A patch of protein surface that mixes charged and greasy side chains poses an awkward chemical problem. Burying hydrophobic groups pays, but any charge buried along with them gives up its water and needs a new partner. The site here, a set of strands and loops on a bacterial DUF3047 domain-containing protein, is such a patch, and the binder is a helical minibinder of 80 residues.

The target sequence: MPLARWSTDSAEIVERIAFRLRAEAPANSRLLLWARHGRSVLLHLTSLRVSIRNGWLLANLLVETEPTGRRLLQFVLYLGDDGDSDGTRAGATIHTDSREGGQLVQLWGEDLQRAVWDGVLDIVEGSLHLAESRHRGLPLSLLGFSCSGNQLHVDIQAGEGA

The starting binder: SRVEEIIDRASRALEAAGGQLNDEIERLVREAIAAFEEAGSDDELLRSGLFSLLEAVQADDPRVVAFLLRNTRKHLAANS

Co-folded model of the target and the binder:
């Protein structure tokens, strides 16, 4: 029953995630250093890739830790394929290719996953704003969002959300 | 090695400059890449570290340069 469906490809999602990761970095930097708790991790932003499958959004990012531990992190978001997601971060996990990656995920994982999730939510919020401008004052609310057809879909309904 | 010697010099140059980048540091990083290429090494981690180091120097990001110099020196020491 959506009034409208707004769909976004992986390239725009990559841009929004990168924007969230960059927060305090120089504008043109392709390498981001995060430093917390006496530890550091270097993010290779040019390695960021988003793959969209039915029900799933996958983001891959190459990170570098001391002493030259290069690790591929995969952020796995289950979003469903038919408007199933409501803005909670249910079912999100981070996968890594090593046991040493587990320590990295323990230290940095929540902050990294939040940046990925917030990038997705920026798209969802932007879609709602675009729909509001198109429907001239009609009250609109988020029905849900999902992944299919290599796209993120945002379903928008008429009426007051709760 | 020749690369290790040059990277050690780059690290000391950064320390001497108070953690700020300058032309000498960029020159040394470029010399390290040239020495690496002349050696014909197949060390992919070293190659990646050196080119990331140059990118960070060109972006004028001294904190990333310091991080990469430390990691590159540790890698070189472990393989010497």
């Amino acid at each position: 029953m959506p009034l409208a469906r707004w769909s976004t490809d992986s390239a725009e999602i990559v841009e929004r995630i990168a924007f969230r990761l960059r927060a305090e970095a120089p504008a043109n930097s392709r390498l981001l250093l995060w430093a917390r708790h006496g530890r550091s991790v270097l993010l290779h932003l040019t390695s960021l890739r988003v793959s969209i499958r039915n029900g799933w959004l996958l983001a891959n990012l190459l990170v570098e830790t001391e002493p030259t531990g290069r690790r591929l992190l995969q952020f796995v978001l289950y979003l469903g394929d038919d408007g199933d997601s409501d803005g909670t971060r249910a079912g999100a996990t981070i996968h890594t290719d090593s046991r040493e990656g587990g320590q990295l995920v323990q230290l940095w994982g929540e902050d990294l996953q939040r940046a990925v999730w917030d990038g997705v939510l920026d798209i969802v919020e932007g879609s709602l704003h675009l729909a509001e401008s198109r429907h001239r004052g009609l009250p609109l609310s988020l029905l849900g969002f999902s992944c299919s057809g290599n796209q993120l879909h945002v379903d928008i309904q008429a009426g007051e959300g709760a | 090695s020749r690369v290790e010697e040059i990277i050690d010099r780059a690290s000391r140059a950064l320390e001497a400059a108070g953690g700020q980048l300058n032309d000498e540091i960029e020159r040394l990083v470029r010399e390290a890449i040239a020495a690496f290429e002349e050696a014909g090494s197949d060390d992919e981690l070293l190659r990646s570290g050196l080119f990331s180091l140059l990118e960070a120097v060109q972006a004028d990001d001294p904190r990333v340069v310091a991080f990469l110099l430390r990691n590159t020196r540790k890698h070189l020491a472990a393989n010497s």

Every structure and every effect on binding below is a computational call, and none has been measured. Each mutant adds one edit to the running best and is compared with it. The starting binder has no reliably predicted way of sitting on the target, so its residues begin with no contacts we can trust.

The first mutant is E55F, which trades a glutamate in the binder's third helix for an aromatic ring. Predicted binding goes down against the running best. The binder still has no settled pose, so contacts cannot explain the loss.

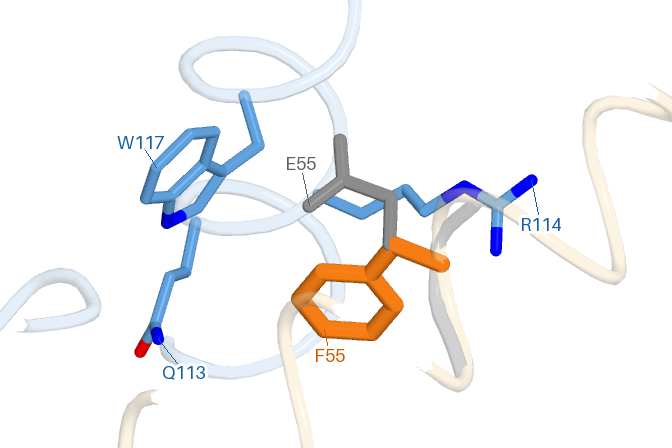
E55F near target Q113, R114 and W117, with the old binder laid onto the new pose, the old side chain in gray, the new one in orange and target residues in blue. In every panel, a dashed line is a polar contact in that particular model; the description keeps to bonds found in a majority of the models.

F67M replaces a rigid phenylalanine in the binder's fourth helix, again without known partners, with a flexible methionine. Taken alone, this variant is predicted to bind less tightly than the running best. Its placement stays uncertain. Both side chains are hydrophobic, so the ring's shape or size could be what is missed.

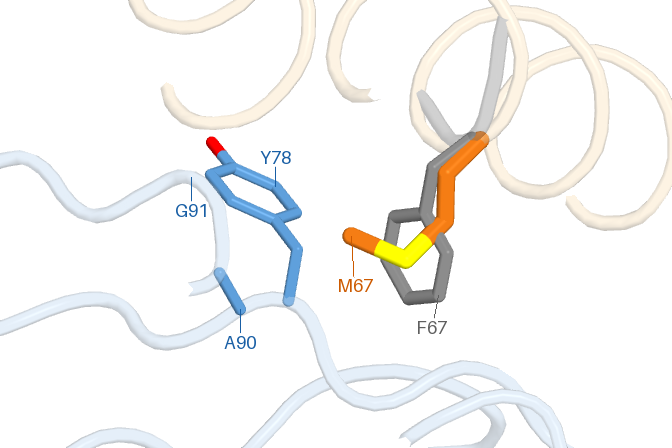
F67M near target Y78, A90 and G91, with the old binder laid onto the new pose.

E55M returns to the third helix with an uncharged side chain about as long as glutamate. With this edit, the complex is expected to be less stable. No dependable pose appears, and a slimmer hydrophobic group does not rescue the position.

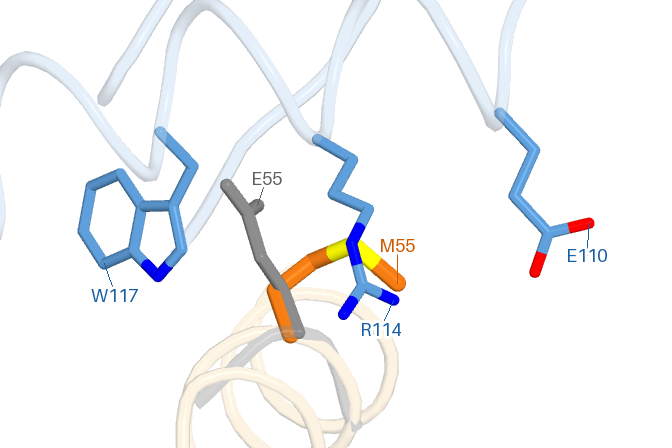
E55M near target E110, R114 and W117, with the old binder laid onto the new pose.

N71L swaps a still unplaced asparagine in the fourth helix for leucine, which is similar in size but has no hydrogen-bonding side chain. I'd call it a predicted loser for binding. Losing the amide may matter, though there is no reliable interface in which to check.

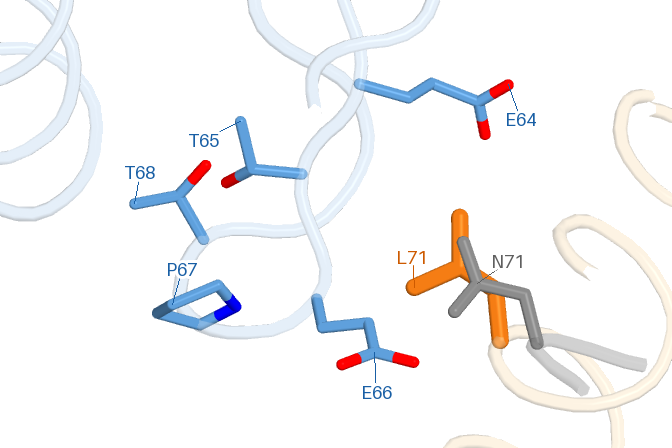
N71L beside target E64, T65, E66, P67 and T68.

E55A trims the binder's glutamate to a small, helix-friendly alanine. The variant looks, in the model, like a worse binder than the running best, and it remains unplaced. Large, flexible and small replacements have all lost here, which suggests that the carboxylate they all remove is useful.

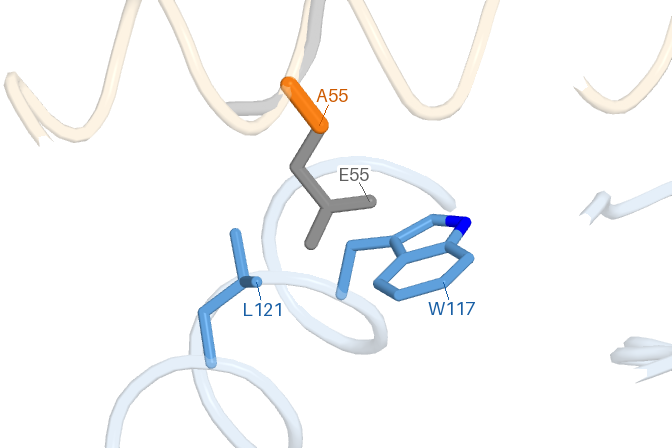
E55A near target W117 and L121, with the old binder laid onto the new pose.

L45D puts a negative charge in place of a leucine early in the third helix, whose partners are also unknown. The prediction: a worse binder. No trustworthy contacts emerge to say why.

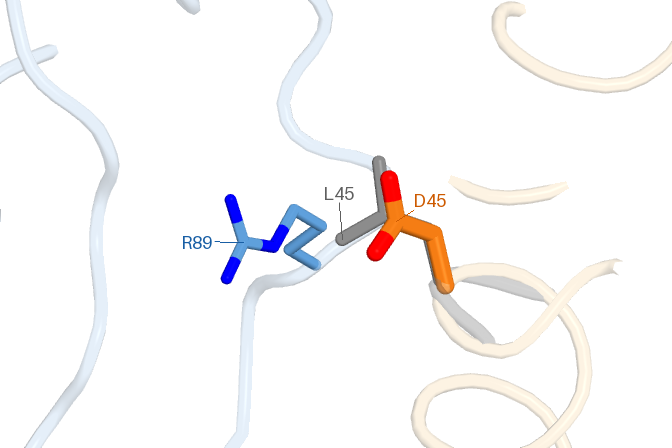
L45D near target R89, with the old binder laid onto the new pose.

D61I changes an unplaced aspartate, in the loop between the binder's third and fourth helices, to isoleucine. Computed binding falls relative to the running best, and the pose stays unresolved. Aspartate often caps the start of a helix, a job isoleucine cannot do, but that explanation is only a guess.

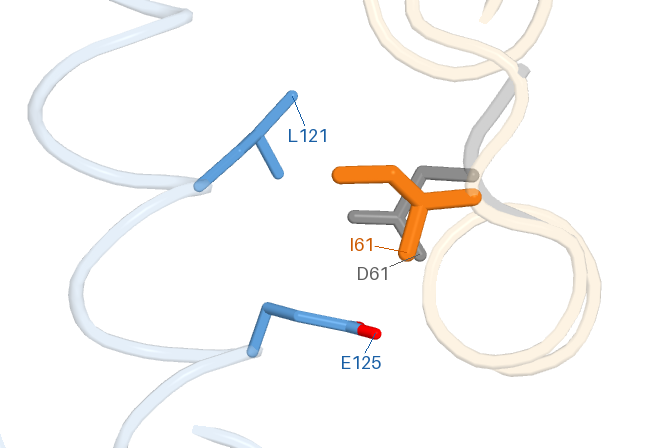
D61I near target L121 and E125, with the old binder laid onto the new pose.

N71Y tries a bulky aromatic in place of the binder's asparagine. On its own, it is predicted to bind less tightly than the running best. Like leucine, tyrosine removes the amide and yields no convincing pose. The running best is still the starting binder.

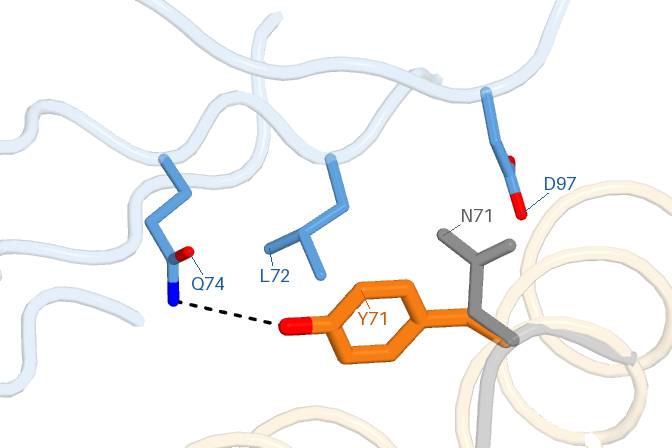
N71Y near target L72, Q74 and D97, with the old binder laid onto the new pose.

S52D turns a third-helix serine, with no assigned contacts, into aspartate. Once the binder acquires it, the complex is expected to be more stable, and now a definite pose appears. D52 forms salt bridges with target R30 and R70 and rests against target L31. A carboxylate shared between arginines plausibly fixes where the helix sits, something a neutral serine would do poorly. S52D is carried forward.

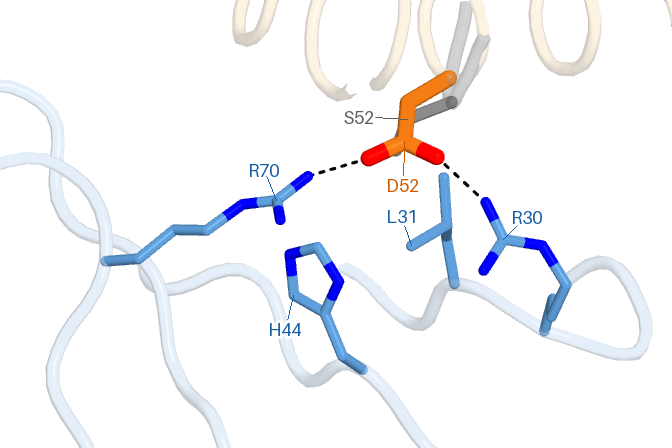
S52D with target R30, L31, H44 and R70.

N71Q lengthens the binder's asparagine by one carbon. In the running best, N71 hydrogen bonds to target E64 and lies against target E66. I'd call this edit a predicted winner for binding. Q71 keeps those contacts and adds a hydrogen bond to the backbone of target T65, so the likely gain is extra reach with the same amide. That fits the leucine and tyrosine results, although they were tested before the binder had a pose. N71Q joins S52D in the running best.

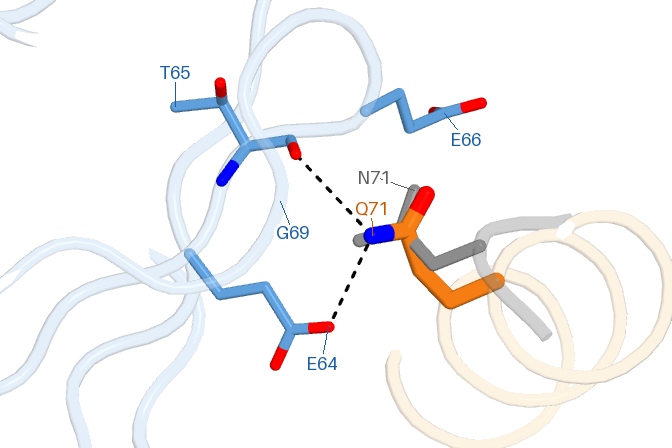
N71Q with target E64, T65, E66 and G69.

G49Y puts a tyrosine one helical turn from binder D52, where glycine only grazes target R70. The variant looks like a far better binder than the running best in the prediction. Y49 hydrogen bonds to target E64 and packs against it. Elsewhere, binder V64 comes into contact with target L31, while binder Q71 loses its bond to the T65 backbone, so that bond is evidently dispensable.

Tyrosine probably suits this spot because its ring fills space that glycine leaves empty, while its hydroxyl offers the target's carboxylate a partner. Removing a flexible glycine may also steady the helix. G49Y is kept.

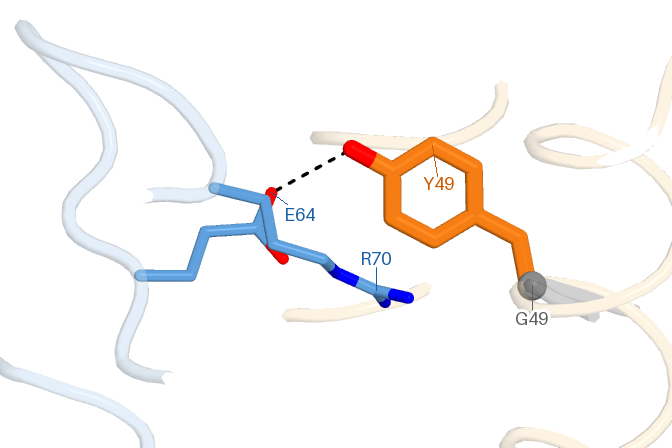
G49Y with target E64 and R70.

R70K edits the binder's own R70, which sits in the fourth helix and forms a salt bridge with target E66. The computed result: essentially no change in binding. K70 makes the same salt bridge, suggesting that either positive group will serve. The running best keeps its arginine.

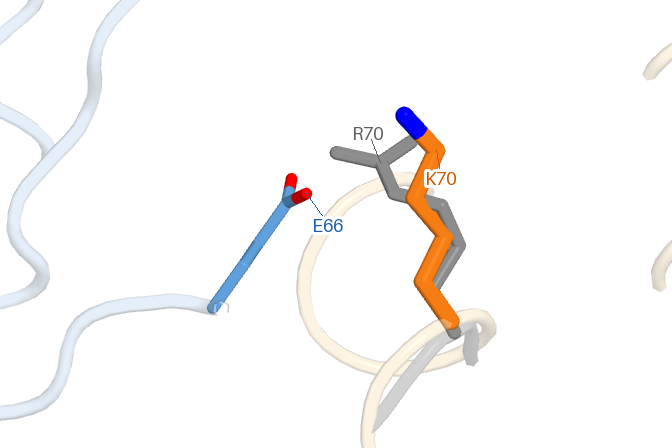
R70K on the binder with target E66.

D52E adds one carbon to the aspartate that bridges target R30 and R70 and touches target L31. Predicted binding drops sharply against the running best, and the binder no longer has a reliable pose. The charge is unchanged, so geometry is the likely cause: the longer arm may be unable to place its carboxylate between the arginines without displacing the helix.

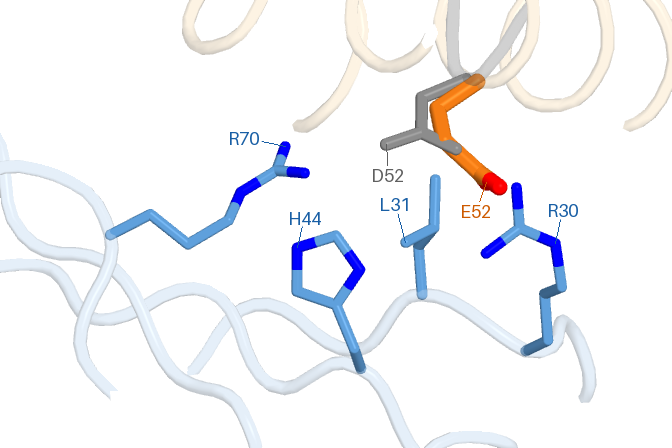
D52E laid onto the earlier design's pose, with target R30, L31, H44 and R70.

D52N keeps the size of that same bridging aspartate but makes it a neutral amide. Taken alone, this variant is expected to bind far less tightly than the running best. The defined pose disappears again, presumably because asparagine cannot form salt bridges. Together with serine and glutamate, this suggests that the position needs both a negative charge and a short reach. D52 stays.

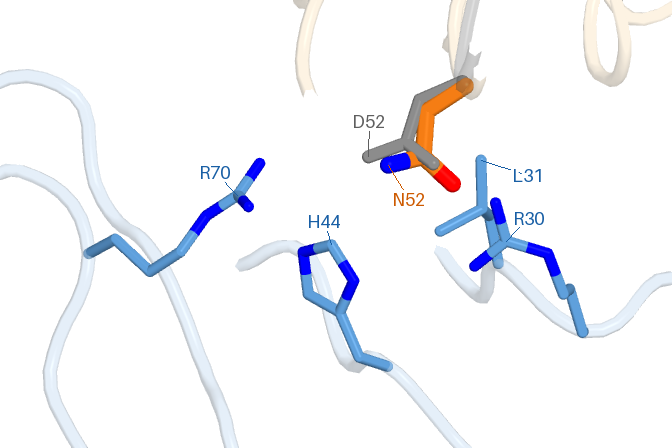
D52N laid onto the earlier design's pose, with target R30, L31, H44 and R70.

E5R reverses a charge in the binder's first helix, at a position with no consistent contact with the target. The modelled complex is about as stable as before. R5 finds no steady partner either, which probably explains the indifference. Binder R63 picks up a contact with target L33, without any clear benefit, and the edit is not kept.

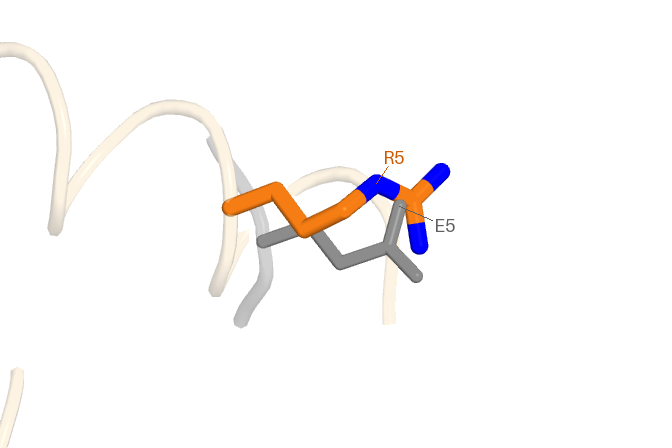
E5R, with no target residue close enough to be drawn.

The best design overall carries G49Y, S52D and N71Q. It has a confidently modelled interface and is predicted to bind far better than the start.

Its sequence: SRVEEIIDRASRALEAAGGQLNDEIERLVREAIAAFEEAGSDDELLRSYLFDLLEAVQADDPRVVAFLLRQTRKHLAANS

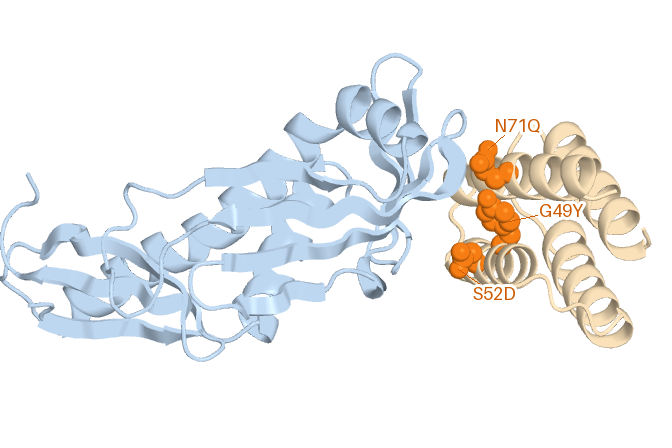
The whole final complex, with the target in pale blue, the binder in pale orange and the side chains that differ from the start as orange spheres.

What the predictions favor on this target is closely fitted polar chemistry around a hydrophobic patch, delivered by the binder's third and fourth helices. The strictest requirement is an aspartate at binder position 52, facing target R30 and R70. Around it, binder E55 adds a salt bridge to target R30, while binder S48 hydrogen bonds to target R70 and binder L45 leans against that arginine.

The target's acidic stretch is best met with hydrogen-bond donors and positive charge. Tyrosine at binder position 49 and glutamine at 71 both engage target E64. Arginine or lysine at binder position 70 pairs with target E66, and binder K74 reaches that residue's backbone. For hydrophobic contact, binder V64, F67 and L68 gather on target L42, with V64 also touching L31 and the ring of F67 spreading over L33, S40 and E64 through E66. Of these hydrophobic positions, only 67 was varied.

The predictions argue most strongly against lengthening or neutralizing binder D52, and against leaving glycine at 49. They also disfavor hydrophobic replacements at 55, 61 and 71, aspartate at 45 and methionine at 67, though those lessons are less certain because they come from a binder that had no settled pose.